Engineer: The target is a Ner winged helix-turn-helix DNA-binding domain-containing protein from Rhodospirillales.

Target sequence: MDEASSPRQEDETTADWHPADVLAALKKRGLTLAGLSTSNGYHSTAAGKALKRQWPALERLIAEAIGRKPAEIWPSRYRAMPNASQPEYSDDRSA

Starting binder: SPEEEERRMIRHLISLGRYLANQMPQDDGKELVELLKKVKSPEEAIKLIAEQARKNEMDKGIAKMLDERAKEKPHLKEAAELIKKYIREN

Folding the sequences together gives this model.
């Protein structure tokens, strides 16, 4: 019986990934939080801060780099909108 | 009329503020958007946007983000320049 390679599977409610597991997943792909941040126009500390607080733009970048959906990595942050992939504030602009 | 131009500028600054809110941590972006609903002048809007950008260490990235948005939405160019000017001078 093959066990899933997901970092944590002991909760039925699907817990957020531990920050160490996010770092390991990035490291396996030759990426760092600082590099991911700066290559996308952010301060080098931005992706690291996204591990500690909700930062949807950086969460999407990290998840894409790992090959997962943000809701899969941070279920607690996406409980109300599990498939959120759009910017939160659209500009419906009028001239 | 000067009053209509002021209201238009406030709308443009709020639009840029909403765009920038998507680039910052969620609770800080939400706070910015809620505060912008209450502004009565372009100066208030600019100060709020600049304060949130500095709080979130967006100093170097914000000018590019504003320039990029103004290319997509040319009518926002004047508002974008006002924000950039304020940040450079303060």
């Amino acid at each position: 019986m093959d066990e899933a390679s997901s970092p944590r599977q002991e909760d039925e409610t699907t817990a957020d990934w531990h920050p160490a597991d996010v770092l390991a997943a990035l490291k396996k792909r030759g990426l760092t939080l600082a590099g991911l941040s700066t290559s996308n126009g952010y301060h080098s500390t931005a992706a690291g801060k996204a591990l500690k607080r909700q930062w949807p733009a950086l969460e999407r970048l990290i998840a894409e780099a790992i090959g997962r959906k943000p809701a899969e990595i941070w279920p607690s942050r996406y409980r109300a909108m599990p498939n959120a992939s759009q910017p939160e504030y659209s500009d419906d602009r009028s001239a | 009329s000067p009053e209509e131009e002021e209201r238009r500028m406030i709308r443009h600054l709020i639009s840029l503020g909403r765009y920038l809110a998507n680039q910052m941590p969620q609770d800080d972006g939400k706070e910015l958007v809620e505060l912008l609903k209450k502004v009565k002048s372009p100066e208030e809007a600019i100060k709020l946007i600049a304060e949130q950008a500095r709080k979130n260490e967006m100093d170097k990235g914000i000018a590019k983000m504003l320039d990029e948005r103004a290319k997509e939405k040319p009518h926002l160019k004047e508002a974008a320049e006002l924000i950039k000017k304020y940040i450079r001078e303060n």

Analyst: All structures and binding effects here are predicted from computer models, not measured.

Engineer: After the binder substitutions G29M and G61Q, does binding go down?

Analyst: Yes, predicted binding drops sharply. Binder G29 in helix 2 grazes target Y89, and loop residue G61 grazes target G41. Larger side chains may crowd these spots, but the variant has no reliable bound model to show it.

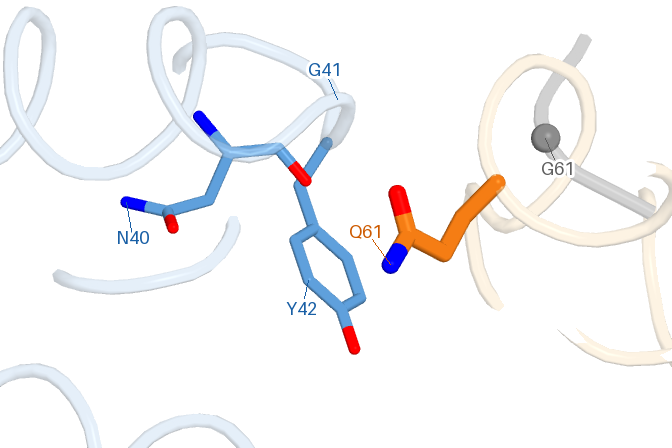
G61Q near target N40, G41 and Y42, with the old side chain gray, the new one orange and target residues blue. In every panel, a dashed line is a polar contact in that particular model; a bond that most other predictions lack is treated as absent in the text.

Engineer: Are N22D, Q23E, R69Q and K73Y neutral together?

Analyst: No, they are predicted to be very detrimental, and the binding geometry becomes uncertain. In the start, binder N22 hydrogen-bonds to the backbone of target E88 and Y89, and binder R69 forms a salt bridge with target D91. Adding acids and removing positive charges plausibly suits this acidic stretch poorly.

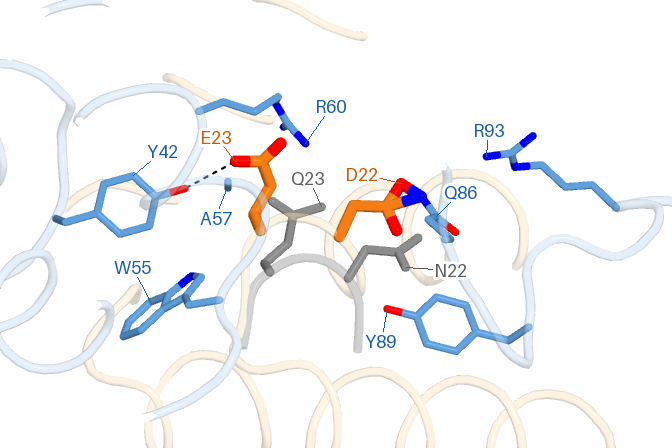
N22D and Q23E with target Y42, W55 and Y89.

Engineer: Would I regret ordering A21W, N22Y, Q26G and R69I?

Analyst: Probably; predicted binding gets much worse, with no dependable placement. Binder A21 and N22 in helix 1 lie against target Y89, where large rings may not fit. Glycine also removes the side chain touching target Q54 and P56, and isoleucine cannot pair with target D91.

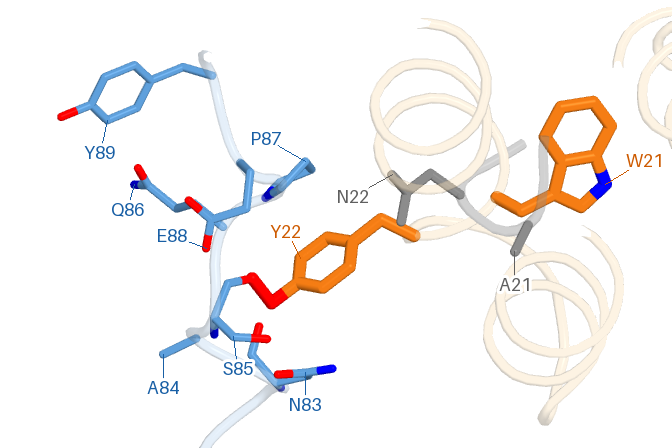
N22Y and A21W with target P87, E88 and Y89.

Engineer: Would R18A, Q23N, M24F and D28E bind better or worse than the current lead?

Analyst: Worse, in the prediction. Binder N23 and E28 preserve the old interactions, and F24 stays peripheral. A18 still touches target Y89 but lacks arginine's hydrogen bond to the target S90 backbone, while binder N22 loses its bond to target E88. That loosening may explain the decline.

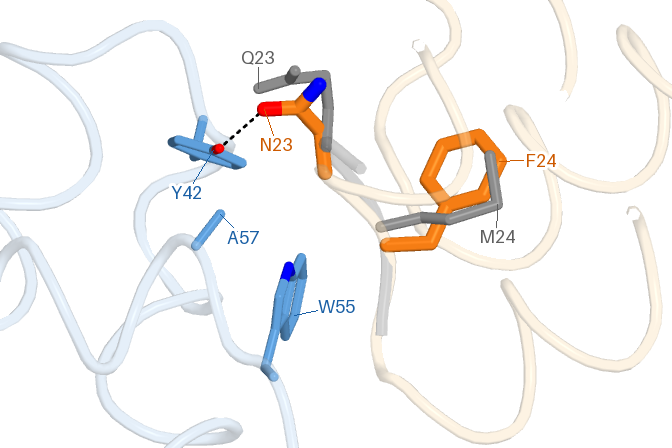
Q23N and M24F with target Y42, W55 and A57.

Engineer: Does binding fall with N22Q and Q26D?

Analyst: Yes, it is predicted to fall, and the pose is unresolved. Glutamine's extra length could misplace the amide that binder N22 offers the target backbone. Binder Q26 hydrogen-bonds to target E88, which aspartate might repel.

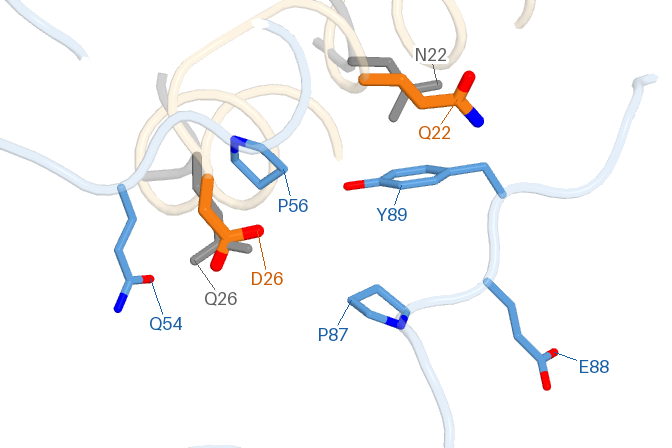
N22Q and Q26D with target Q54, P56, E88 and Y89.

Engineer: Is the set R18V, M24Y, P25V and D28Y neutral?

Analyst: No, it is computed to be strongly detrimental, leaving no trustworthy complex. Binder loop residue P25 rests on target R53 and W55, and binder D28 pairs with that arginine. Tyrosine cannot supply the charge, nor can valine replace R18's hydrogen bond, though neither loss is isolated.

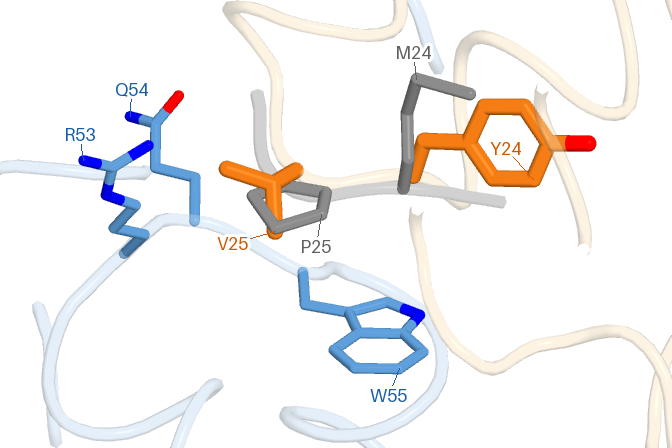
P25V and M24Y with target R53, Q54 and W55.

Engineer: Would I regret A21L with E57D?

Analyst: Probably; expected binding is far poorer, without a settled pose. Binder loop residue E57 touches target H43, hydrogen-bonds to T45 and pairs with K49. Aspartate keeps the charge with less reach, while leucine adds bulk against target Y89. This step cannot separate the two.

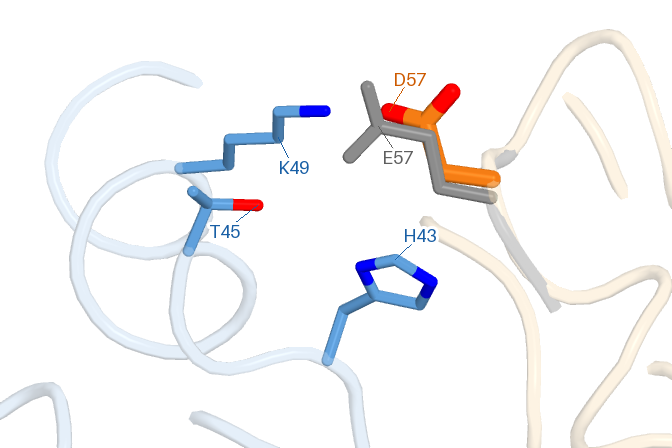
E57D overlaid on the earlier design's pose, with target H43, T45 and K49.

Engineer: How does R18H, Q26H, G29E and E57D compare with the current lead?

Analyst: It is modelled to bind worse. Binder D57 keeps the salt bridge to target K49, and H26 keeps the backbone bond to target Q54. But H18 and E29 leave target Y89, binder A21 loses contact with it too, and binder N22 loses its bonds to the target backbone. I suspect the trouble lies around Y89.

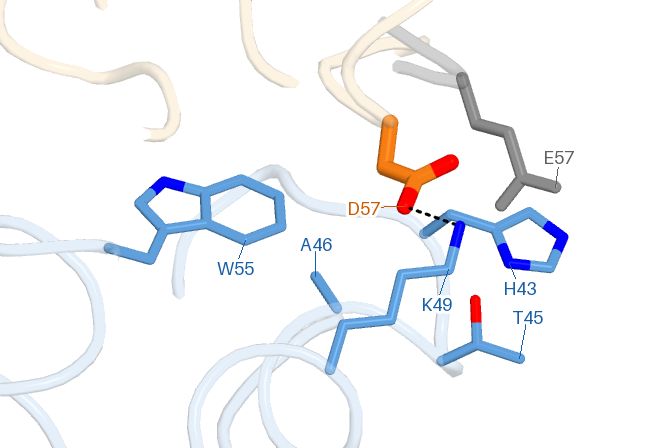
E57D with target H43, T45, A46 and K49.

Engineer: Do M24R and V33F lower binding?

Analyst: Yes, greatly, by prediction, and no convincing pose emerges. Binder M24 only skims target W55 and P56, while V33 in helix 2 sits against target Y89. Phenylalanine might crowd that tyrosine, though the new charge at 24 could also matter.

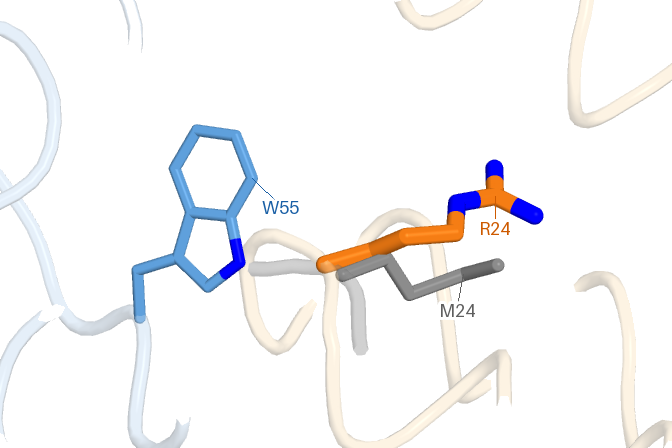
M24R beside target W55.

Engineer: Is it neutral to combine R18D, N22V, D27N and V33E?

Analyst: No, it is predicted to be detrimental, with the geometry in doubt. Binder R18, N22 and V33 all contact target Y89, so this strips hydrogen-bonding groups and brings acids toward an acidic segment. D27N also removes a charge that pairs with target R53.

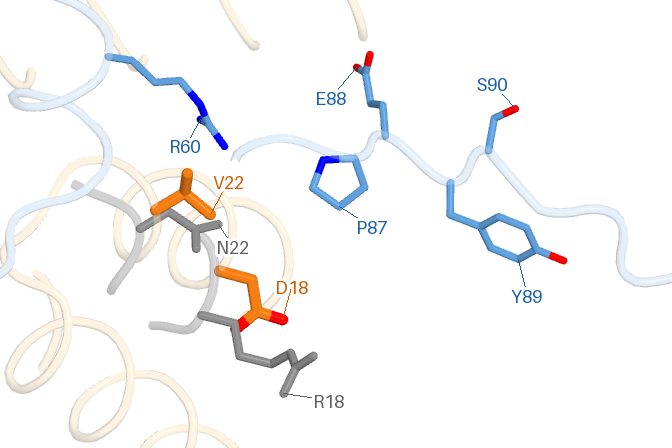
N22V and R18D with target P87, E88, Y89 and S90.

Engineer: Would Q23E, P25G, V33E and M65L be a regrettable order?

Analyst: Probably; predicted binding is much weaker, and the placement is unreliable. Binder Q23 and M65 both meet target Y42. Glycine at 25 gives up the surface that covers target R53 and W55, and glutamate at 33 puts charge into a nonpolar contact. Any of these could contribute.

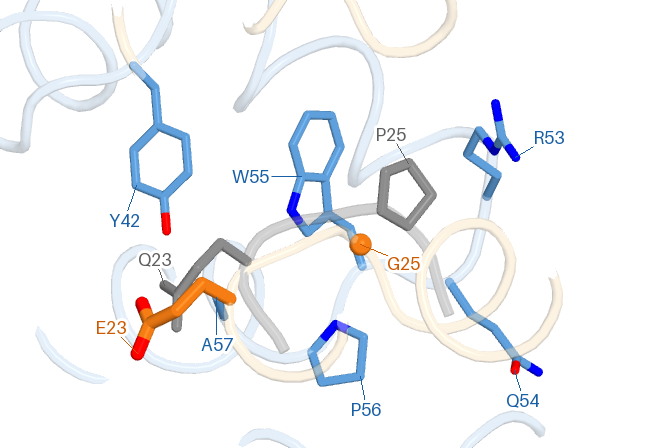
Q23E and P25G overlaid on the earlier design's pose, with target Y42, R53 and W55.

Engineer: Better or worse with R11Y, R18Q, P25D and N56Y?

Analyst: Far worse, as predicted, again without a credible complex. Binder R11 and N56 have only glancing contacts. Losing R18's reach to target S90, or setting aspartate against the target W55 ring, seems likelier to matter. The starting design remains the current lead.

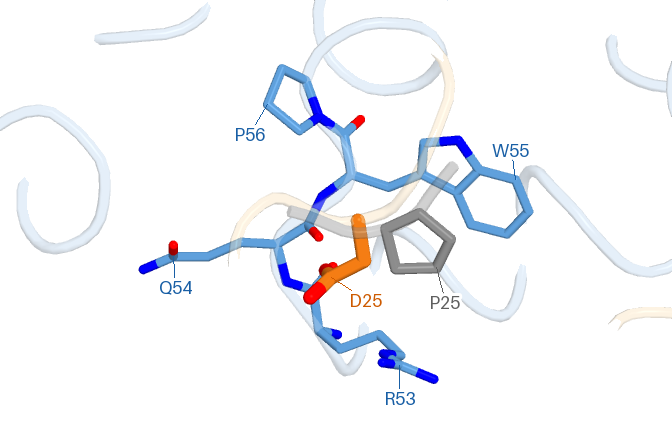
P25D overlaid on the earlier design's pose, with target R53, Q54, W55 and P56.

Engineer: Does binding go down with Q26K and E57D?

Analyst: No, predicted binding goes up instead, and both carry forward. Binder K26 keeps the contacts with target Q54 and P56. It loses the hydrogen bond to target E88, although its charge may suit that neighborhood. Binder D57 retains the target K49 salt bridge and trades the T45 bond for a backbone bond with target H43. E57D also appears in earlier setbacks, so its companions evidently matter.

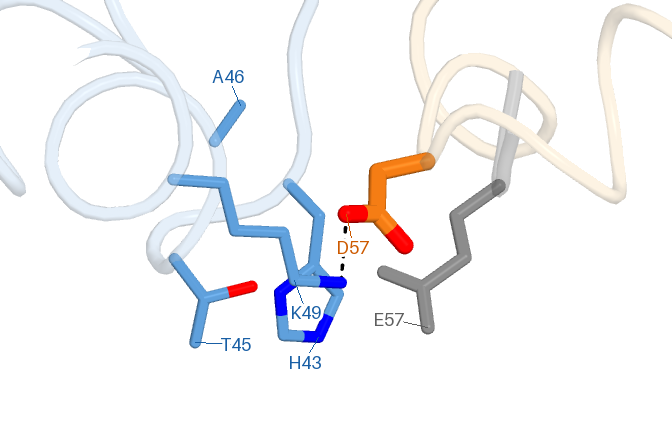
E57D with target H43, T45, A46 and K49.

Engineer: Are E6K, G29A, K60I and M65R neutral as a group?

Analyst: No, they are predicted to be beneficial, and all join the current lead. Binder I60 lays a hydrophobic side chain against target Y42 and H43, where lysine made no lasting contact. R65 in helix 4 keeps methionine's packing and adds hydrogen bonds to the backbone of target N40 and G41. Binder D59 gains a bond to target H43. With K6 off the interface and A29 only grazing target Y89, this patch probably supplies the gain.

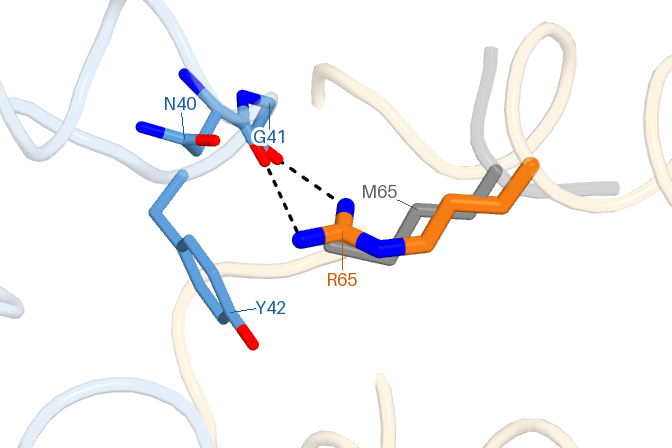
M65R with target N40, G41 and Y42.

Engineer: Would I regret P25I, K26R, N56F and R65K?

Analyst: Probably; computed binding gets far worse, so the current lead stays. Binder I25 keeps proline's contacts, and R26 even gains a salt bridge with target E88. However, F56 leaves target W55, and K65 loses the backbone bonds that arginine's broader head group makes. Binder S15, Q23 and D27 also lose polar contacts. Together these losses seem to outweigh the new bridge.

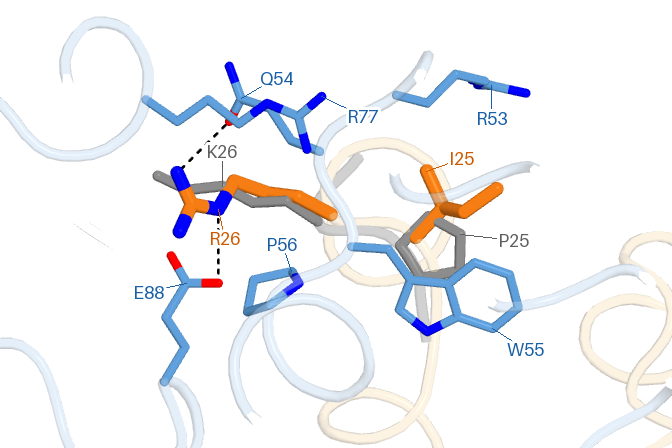
K26R and P25I with target R53, Q54, W55 and E88.

Engineer: Would Q23F, P25M, K37D and L82F bind better or worse than the current lead?

Analyst: Better, in the prediction, and all are kept. Binder F23 preserves the bonds to target Y42 and W55, which run through its backbone, and M25 still covers target R53 and W55. D37 and F82 make no sustained target contact. Binder A29 settles against target Y89 and D57 engages target A46 and K49 more closely, but D27, D59 and R65 each lose a polar contact. These shifts don't clearly explain the gain.

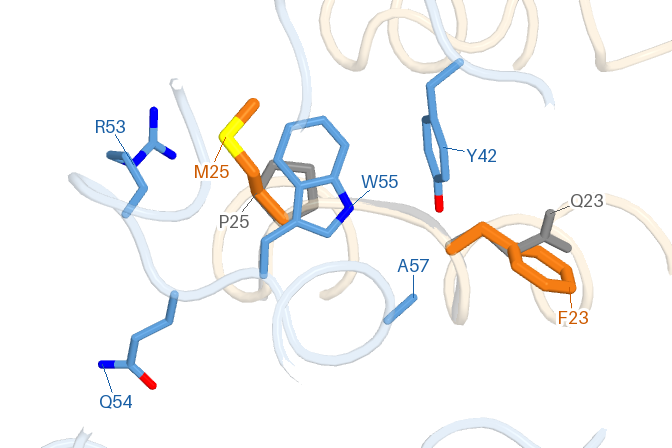
Q23F and P25M with target Y42, R53, Q54 and W55.

Engineer: Which design is best overall?

Analyst: That one, predicted to bind far better than the start, with a confidently modelled interface: SPEEEKRRMIRHLISLGRYLANFMMKDDAKELVELLDKVKSPEEAIKLIAEQARKNDMDIGIAKRLDERAKEKPHLKEAAEFIKKYIREN

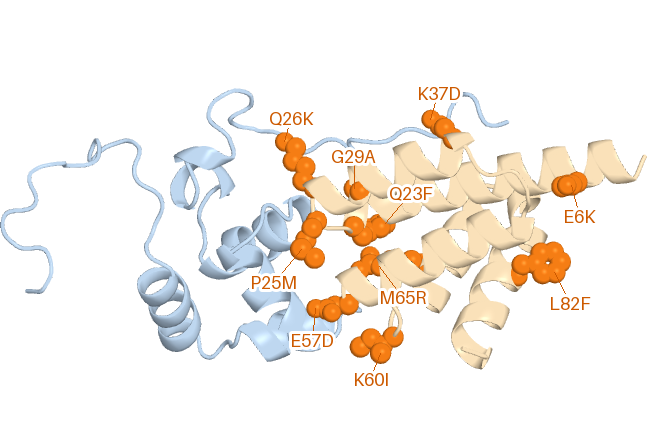
The whole final complex, with the target pale blue, the binder pale orange and side chains that differ from the start as orange spheres.

Engineer: What does this target want from a binder?

Analyst: The predictions favor enclosing target Y89 with binder R18, N22 and compact nonpolar residues at 21, 29 and 33. R18 and N22 also hydrogen-bond to the nearby target backbone, while binder S15, R69 and K73 meet target D91.

Around target R53, Q54 and W55, they favor methionine or proline at binder 25, lysine at 26, an acid at 28 and asparagine at 56. Binder 23 bonds through its backbone and accepts phenylalanine. Along target N40 to K49, they favor binder D57 for charge pairing, I60 for hydrophobic contact, and G61 and R65 for bonds to the target backbone.

Avoid bulk or acids around target Y89, and be wary of replacing binder R18, N22 or R65. Every step combines substitutions, so these preferences remain inferences.